Mutating a nanobody against thioredoxin

The target is thioredoxin from Eubacteriales: MAERIHAGDFDSKVLADGTFALVDFYSDSCVPCKRMSPVLAELEESYAGKLYVGKVNIAYEPELVEKYEVSSAPTLVFFKDGKEIQRLTGVQKKADLEKFISENV

The starting nanobody, numbered sequentially along its chain, is: QVQLQESGGGLVQAGGSLRLSCAASRSSFRIDTMNWYRQPPGMQRELVATITNFGTIDYADSVKGRFTISRDRARNTVYLQMNSLKPEDTGVYYCNAEEDGENGPEIKFYWGQGTQVTVSS

Backbone model:
Amino acid sequence: MAERIHAGDFDSKVLADGTFALVDFYSDSCVPCKRMSPVLAELEESYAGKLYVGKVNIAYEPELVEKYEVSSAPTLVFFKDGKEIQRLTGVQKKADLEKFISENV
Amino acid sequence: QVQLQESGGGLVQAGGSLRLSCAASRSSFRIDTMNWYRQPPGMQRELVATITNFGTIDYADSVKGRFTISRDRARNTVYLQMNSLKPEDTGVYYCNAEEDGENGPEIKFYWGQGTQVTVSS
Repeated sequence: MAERIHAGDFDSKVLADGTFALVDFYSDSCVPCKRMSPVLAELEESYAGKLYVGKVNIAYEPELVEKYEVSSAPTLVFFKDGKEIQRLTGVQKKADLEKFISENV
Repeated sequence: QVQLQESGGGLVQAGGSLRLSCAASRSSFRIDTMNWYRQPPGMQRELVATITNFGTIDYADSVKGRFTISRDRARNTVYLQMNSLKPEDTGVYYCNAEEDGENGPEIKFYWGQGTQVTVSS
């Protein structure tokens, strides 16, 4: 299960140099967001040690929502070496995410 | 696209009350969740209250028992009744709405421009 991230620990968990991260911006009331949970769990397992997978609850982390200008959910953001390198909005297929991940590990 | 307009802010003495309103200007849009946030001076924006389309309500601990969120679905309007106001309740209050994503791959959320609430001692 993807770790829930808060504004106070986002930088250290997601933006550290040498880190490749996938962050899922979601809300508890977001029906399409629930379809991403099993996909993210599978990716976390498949890429353990190579990809950090975390999630941000948009209702409780408005600072992060504003900083990253997130206006829809799910929004999936890839970070590498402290920089955003890709952003996808809406439900994503595992195969599409795996293609991007494989190009960056 | 939903546009949100807050009203009802102002200056009030400690112990007083205010009622904030947030109206959605696009009446045909289905809104699932409506929220109130606030941003105290020099601080980050924080969630104050939430109400879902199923009637589930949640409050920040700092306002429980003093604030009441309610919703008029026919008018696409959410209210925040703020009683027993304290100086620490001072800030810009923002309305936020999350659309119903039942039939799509995503939900969008919308922010109002904010209304100032100032509570003097």

All structures and binding outcomes here are computed predictions, and none has been checked by experiment.

Variant 1. What does p.Glu106Ser, a shorter and uncharged side chain in the binder's CDR3 loop, do to the starting design? Result: Predicted affinity is essentially unchanged. Glu106 hydrogen-bonds to target Ser72, whereas serine only grazes target Pro32, Ala73, Pro74 and Gly90. That hydrogen bond therefore seems dispensable here. The starting design remains the incumbent, the best design so far and the basis for the next mutation.

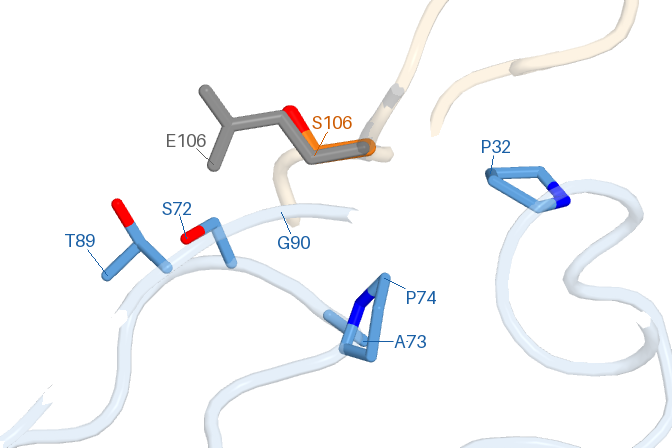
Close-up of p.Glu106Ser, with the old side chain gray, the new one orange and target residues, including Ser72, Ala73 and Gly90, blue. Only one of the repeated predictions is pictured each time, with dashes for its possible hydrogen bonds; the text goes by what most predictions agree on, which may be fewer bonds.

Variant 2. How does the neighbouring CDR3 mutation p.Ile107Met compare? Result: It is level with the incumbent by the score. Ile107 rests against target Cys30, Pro32 and Ala73, and its backbone hydrogen-bonds to that of Ala73. The unbranched methionine keeps the backbone bond and the Cys30 contact but gives up the other packing, while binder Glu106 settles against target Ser72. The site appears to tolerate another hydrophobic shape. Isoleucine stays.

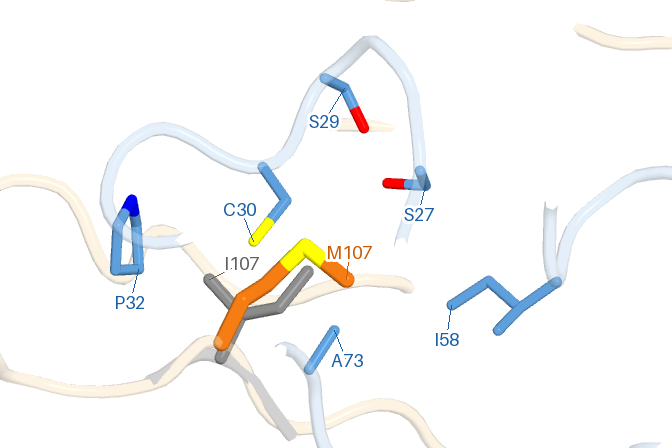
The p.Ile107Met mutation beside target Cys30, Pro32 and Ala73.

Variant 3. What follows when p.Pro105Val replaces a proline ring in CDR3 with a branched side chain? Result: The mutation is expected neither to help nor to hurt. Both residues form a backbone-to-backbone hydrogen bond with target Val91, and the new valine also leans against that residue. The extra hydrophobic contact brings no evident gain, suggesting that this position works mainly through its backbone. Pro105 is retained.

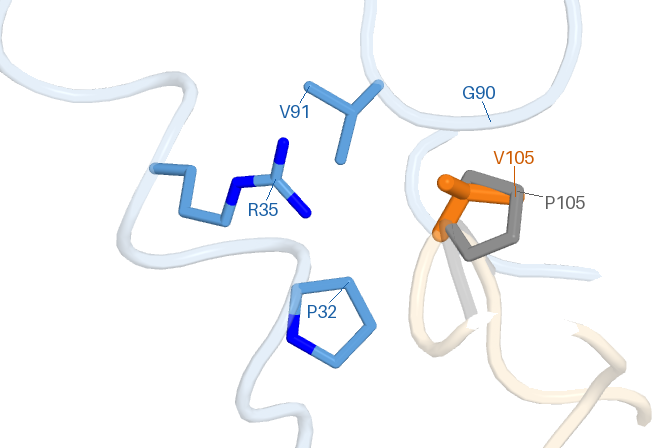
Close-up of p.Pro105Val with target Gly90 and Val91.

Variant 4. How does p.Gly104Trp fare, exchanging the smallest residue for the largest in CDR3? Result: The variant is expected to be a weaker binder. The backbone of Gly104 hydrogen-bonds to target Arg35, but tryptophan finds no lasting partner. Its neighbours change too: binder Pro105 gains packing against target Val91, and binder Glu106 trades its bond to target Ser72 for bonds to Thr89 and the Gly90 backbone. The loop may need glycine's flexibility or small size to sit well. The incumbent stands.

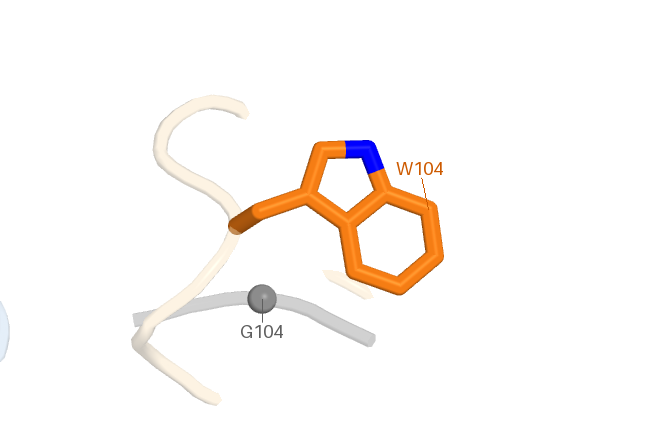
The p.Gly104Trp mutation, with no target residue near enough to be drawn.

Variant 5. What is the effect of p.Glu98Tyr, an aromatic ring in place of an acid near the start of CDR3? Result: Predicted affinity is higher. Glu98 hydrogen-bonds to target Ser27 and Ser29; tyrosine gives up those bonds and lies against target Ser27 and Ile58. A charged group is costly to remove from water, so a ring that covers the hydrophobic Ile58 plausibly offers more than the lost bonds did. This variant becomes the incumbent, and Tyr98 is carried forward.

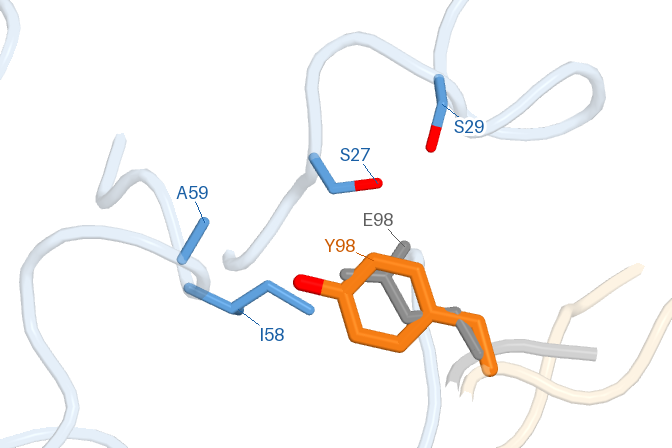
Close-up of p.Glu98Tyr among target Ser27, Ser29, Ile58 and Ala59.

Variant 6. What happens with p.Phe109Thr, which puts a small polar residue late in CDR3? Result: It is far inferior by the score. In the incumbent, Phe109 nestles among target Ile58, Val70, Ser71, Ser72 and Ala73, with a backbone-to-backbone hydrogen bond to Ser71. With threonine, the binder cannot be placed reliably on the target, so its new contacts are unknown. A likely cause is the loss of hydrophobic cover over Ile58 and Val70. The mutation is dropped.

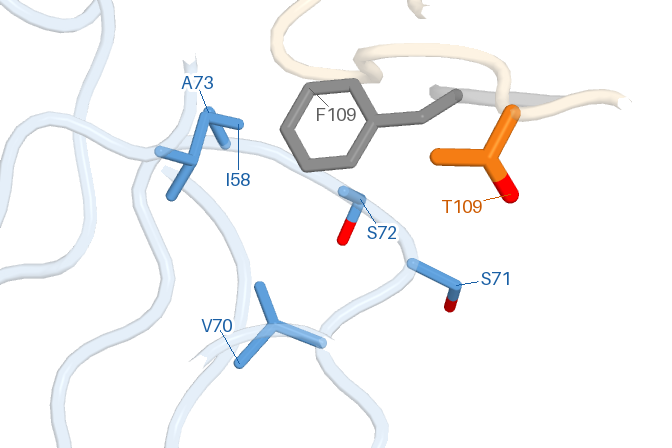
The p.Phe109Thr mutation with target Ile58, Val70, Ser71, Ser72 and Ala73.

Variant 7. Does p.Asn103Arg, which adds a positive charge in the middle of CDR3, alter the prediction? Result: The variant is expected to bind about as well as the incumbent. Asn103 merely brushes target Arg35, and the new arginine makes no consistent contact with the target. The position seems too peripheral for this change to matter. Asn103 stays.

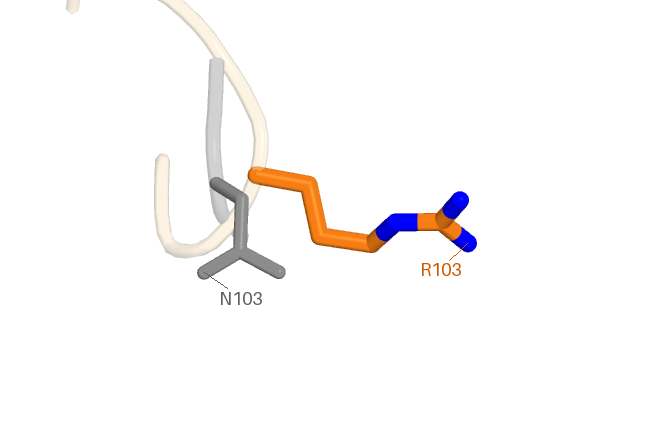
Close-up of p.Asn103Arg, with no target residue within drawing range.

Variant 8. How does the CDR3 glycine respond to a mid-sized replacement, p.Gly104Val? Result: The mutation is expected to hurt. In this incumbent, Gly104 sits only lightly against target Pro32 and Arg35, and valine retains just a faint contact with Pro32. So small a difference hardly explains the outcome. Since tryptophan also fares worse, the loop may depend on a backbone conformation that glycine adopts more easily. Gly104 is kept.

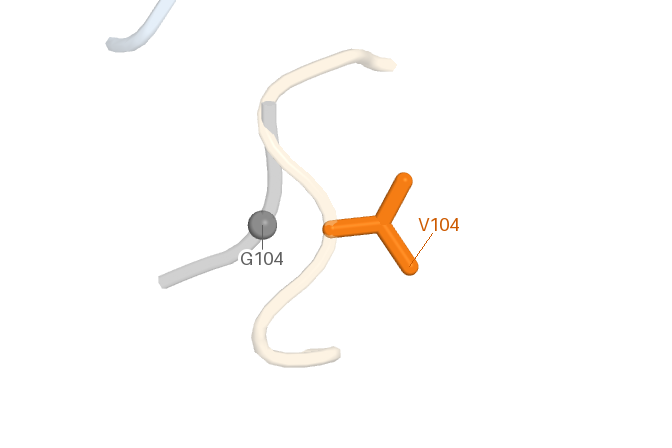
The p.Gly104Val mutation, shown without target residues because none lies close enough.

Variant 9. What comes of placing a proline in CDR3 with p.Ile107Pro? Result: Predicted affinity is much lower. The incumbent's Ile107 contacts target Cys30, Pro32 and Ala73 and pairs with the Ala73 backbone, but the variant yields no dependable binding arrangement. Proline lacks a backbone NH and restricts the chain's geometry, so it probably disrupts the pairing that methionine preserves. The incumbent is unchanged.

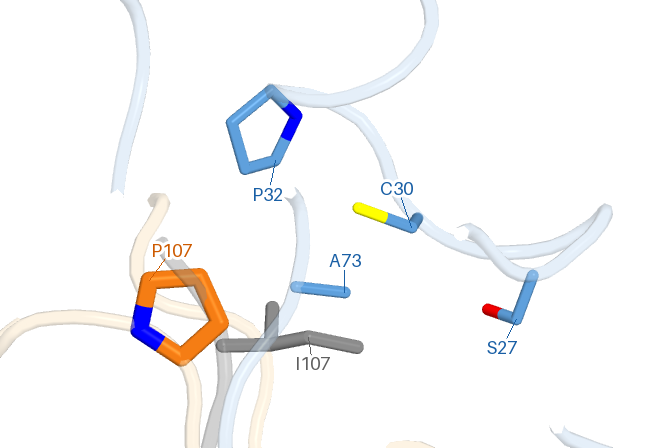
The p.Ile107Pro variant overlaid on the earlier design's pose, with target Cys30, Pro32 and Ala73.

Variant 10. And what of proline one position earlier in CDR3, p.Glu106Pro? Result: This variant is expected to be a much weaker binder. Glu106 hydrogen-bonds to target Ser72, while the proline variant has no trustworthy modelled position on the target. Serine loses that bond without penalty in variant 1, so the backbone is the likelier explanation. Proline may distort the stretch between binder Pro105 and Ile107, both of which pair with the target's backbone. Glu106 remains.

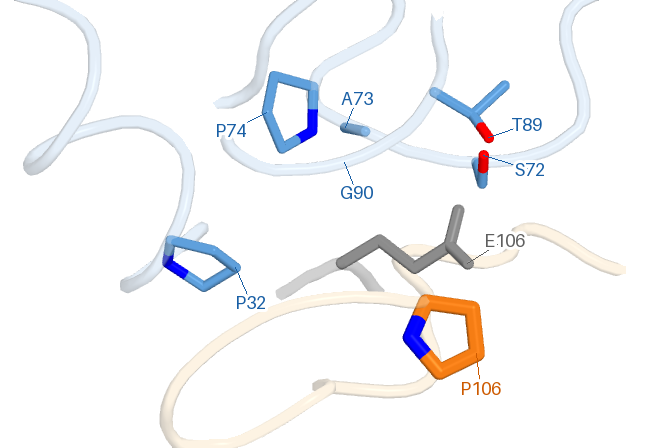
The p.Glu106Pro variant superimposed on the earlier design's pose, near target Ser72, Ala73 and Gly90.

Variant 11. How does p.Phe109His, one aromatic ring for another in CDR3, turn out? Result: It is expected to hurt badly. Phenylalanine covers target Ile58, Val70 and the stretch from Ser71 to Ala73, but with histidine the complex cannot be modelled with confidence. Histidine's ring is smaller and carries polar nitrogens. Read alongside threonine, this suggests that the site needs a nonpolar side chain and that a ring alone is insufficient. Histidine is not adopted.

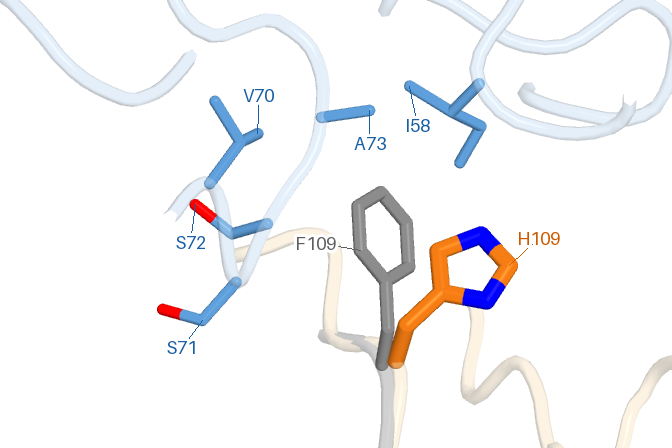
The p.Phe109His variant placed on the earlier design's pose, with target Ile58, Val70 and Ser71.

Variant 12. What does a branched aliphatic residue do at the same position, in p.Phe109Ile? Result: The variant is expected to be a much stronger binder. Isoleucine keeps phenylalanine's contacts with target Ile58, Val70, Ser71 and Ser72 and the backbone bond to Ser71, losing only the packing against Ala73. Binder Tyr98 also gains a hydrogen bond to the backbone of target Ala59. A more compact but still hydrophobic side chain may fit better and let the tyrosine settle. Threonine branches similarly, which points to nonpolar bulk as the difference between them. The new incumbent carries Tyr98 and Ile109.

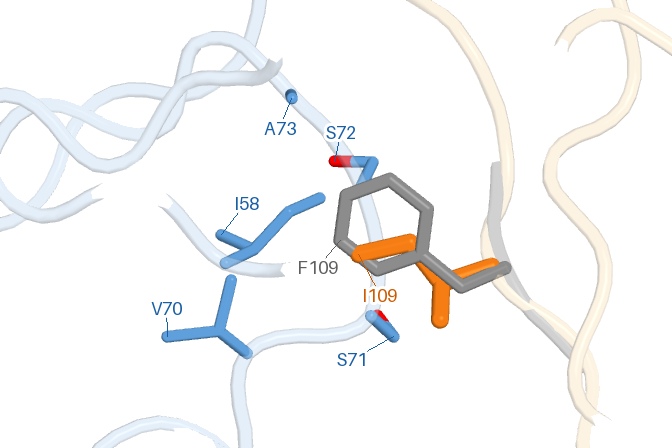
Close-up of p.Phe109Ile beside target Ile58, Val70, Ser71, Ser72 and Ala73.

Variant 13. What is the outcome of p.Glu106Leu, a hydrophobic replacement for the CDR3 acid? Result: Predicted affinity is lower. Glu106 now both hydrogen-bonds to target Ser72 and rests against it. Leucine touches Ser72 and Gly90 but cannot make the bond. Serine's neutral result argues against blaming the lost bond alone, although it comes from an earlier incumbent. This spot may simply suit a polar side chain better. Glutamate is retained.

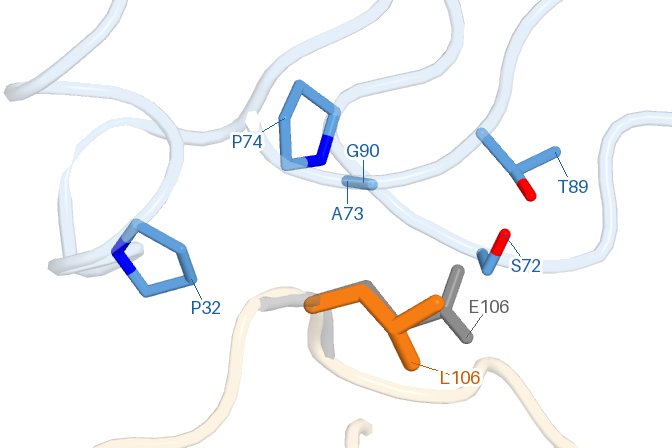
The p.Glu106Leu mutation near target Ser72, Thr89 and Gly90.

Variant 14. What changes when p.Thr50Gly removes a side chain in CDR2? Result: The variant is inferior by the score. Thr50 makes only glancing contact with target Tyr60, and glycine has no persistent contact with the target. That small loss does not readily account for the result. Threonine favors strand structure, so it may also steady the binder surface that faces Tyr60. The incumbent keeps Thr50.

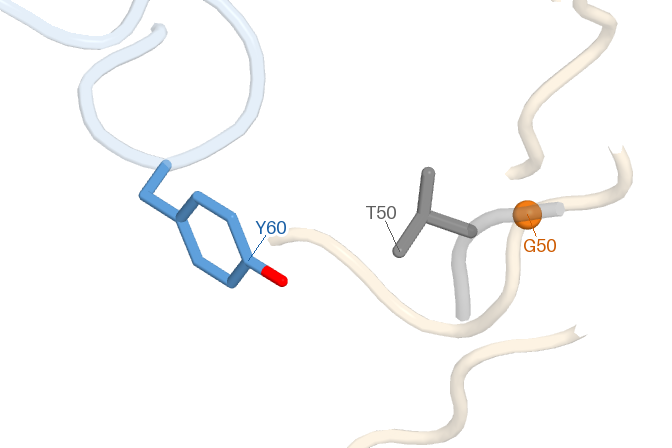
Close-up of p.Thr50Gly with target Tyr60.

Variant 15. How does p.Ile107Pro behave in CDR3 now that the incumbent carries Ile109? Result: A far weaker binder is again expected. Ile107 still meets target Cys30, Pro32 and Ala73 and bonds to the Ala73 backbone, and the proline variant again lacks a credible placement. The improvement at position 109 does not compensate, which supports the inference that the backbone pairing at 107 matters in its own right. Proline is set aside.

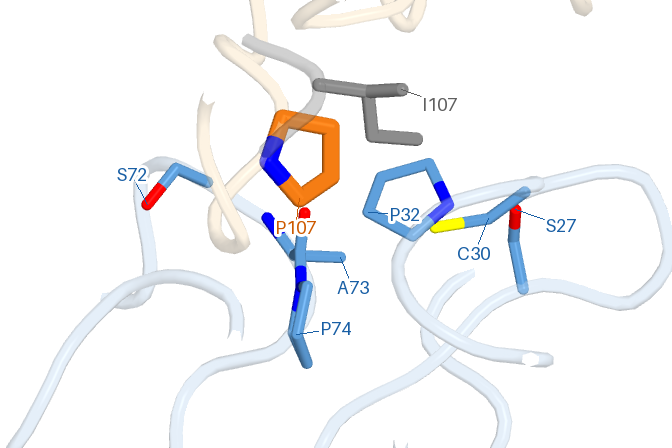
The p.Ile107Pro variant laid over the earlier design's pose, with target Cys30, Pro32, Ser72 and Ala73.

Variant 16. Where does p.Ile109Ser, a small hydroxyl side chain in CDR3, leave the design? Result: Predicted affinity is sharply lower. Ile109 fits against target Ile58, Val70, Ser71 and Ser72, whereas the serine variant gives no convincing model of the complex. Serine could in principle keep the backbone bond to Ser71, so missing hydrophobic bulk is the more probable cause, consistent with the threonine and histidine results. Ile109 stays.

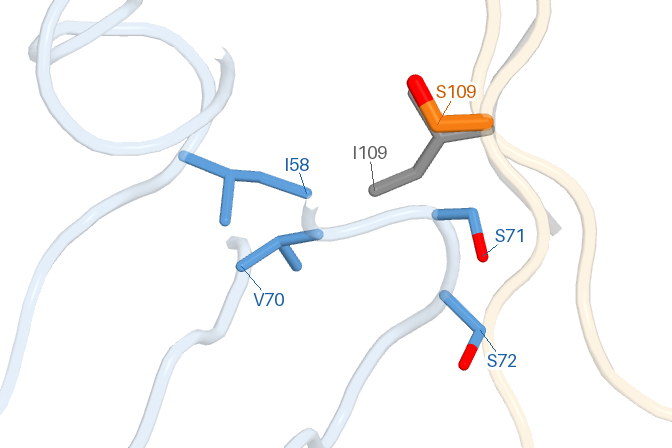
The p.Ile109Ser variant set on the earlier design's pose, with target Ile58, Val70, Ser71 and Ser72.

Variant 17. What does trimming one carbon from a CDR3 side chain with p.Ile107Val do? Result: The score shows no meaningful difference. Valine keeps the contacts with target Cys30 and Pro32 and the backbone bond to Ala73, though it no longer packs against Ala73. Like methionine, it suggests that exact hydrophobic shape matters little here while the backbone pairing survives. The incumbent holds.

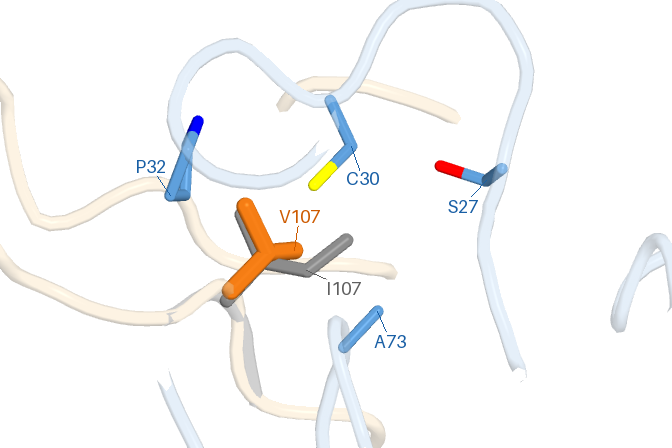
Close-up of p.Ile107Val with target Cys30, Pro32 and Ala73.

The best design overall is variant 12, which combines p.Glu98Tyr and p.Phe109Ile. Its interface is modelled with confidence, and it is expected to be a much stronger binder than the starting design.

Its sequence is: QVQLQESGGGLVQAGGSLRLSCAASRSSFRIDTMNWYRQPPGMQRELVATITNFGTIDYADSVKGRFTISRDRARNTVYLQMNSLKPEDTGVYYCNAYEDGENGPEIKIYWGQGTQVTVSS

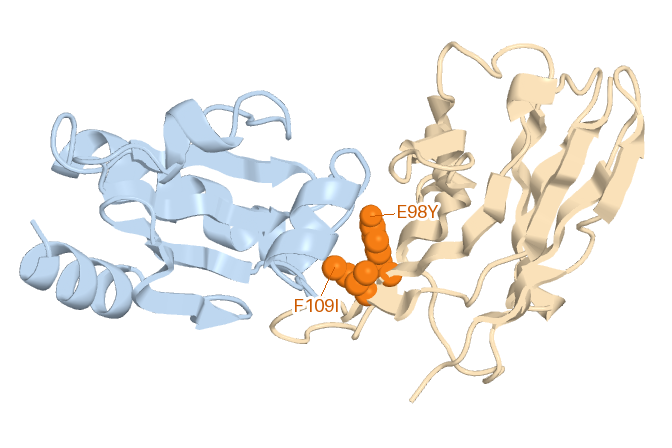
The whole final complex, with the target pale blue, the binder pale orange and the side chains that differ from the start as orange spheres.

What does this thioredoxin want from a binder? The predictions favor a CDR3 whose backbone pairs with the target's loops: binder residue 105 with Val91, 107 with Ala73 and 109 with Ser71. Position 109 needs a hydrophobic side chain against target Ile58 and Val70, with isoleucine strongly preferred to phenylalanine. At 98, tyrosine is favored over glutamate, covering target Ser27, Ile58 and Ala59 and bonding to the Ala59 backbone. Position 107 accepts isoleucine, valine or methionine beside target Cys30, and 106 does best with a polar residue near target Ser72. The replacements tried at 103 and 105 make little difference.

The rest of the modelled interface is untested by mutation. Binder Asp32, Thr33 and Phe54 surround target Ser29, and binder Leu47 and Asp58 engage target Tyr60. Binder Tyr37 meets target Ala59 and Pro62, and binder Gln44 hydrogen-bonds to target Glu63.

Above all, the predictions favor avoiding polar residues at binder position 109 and proline at 106 or 107. They also disfavor leucine at 106, bulky replacements for Gly104 and glycine in place of Thr50.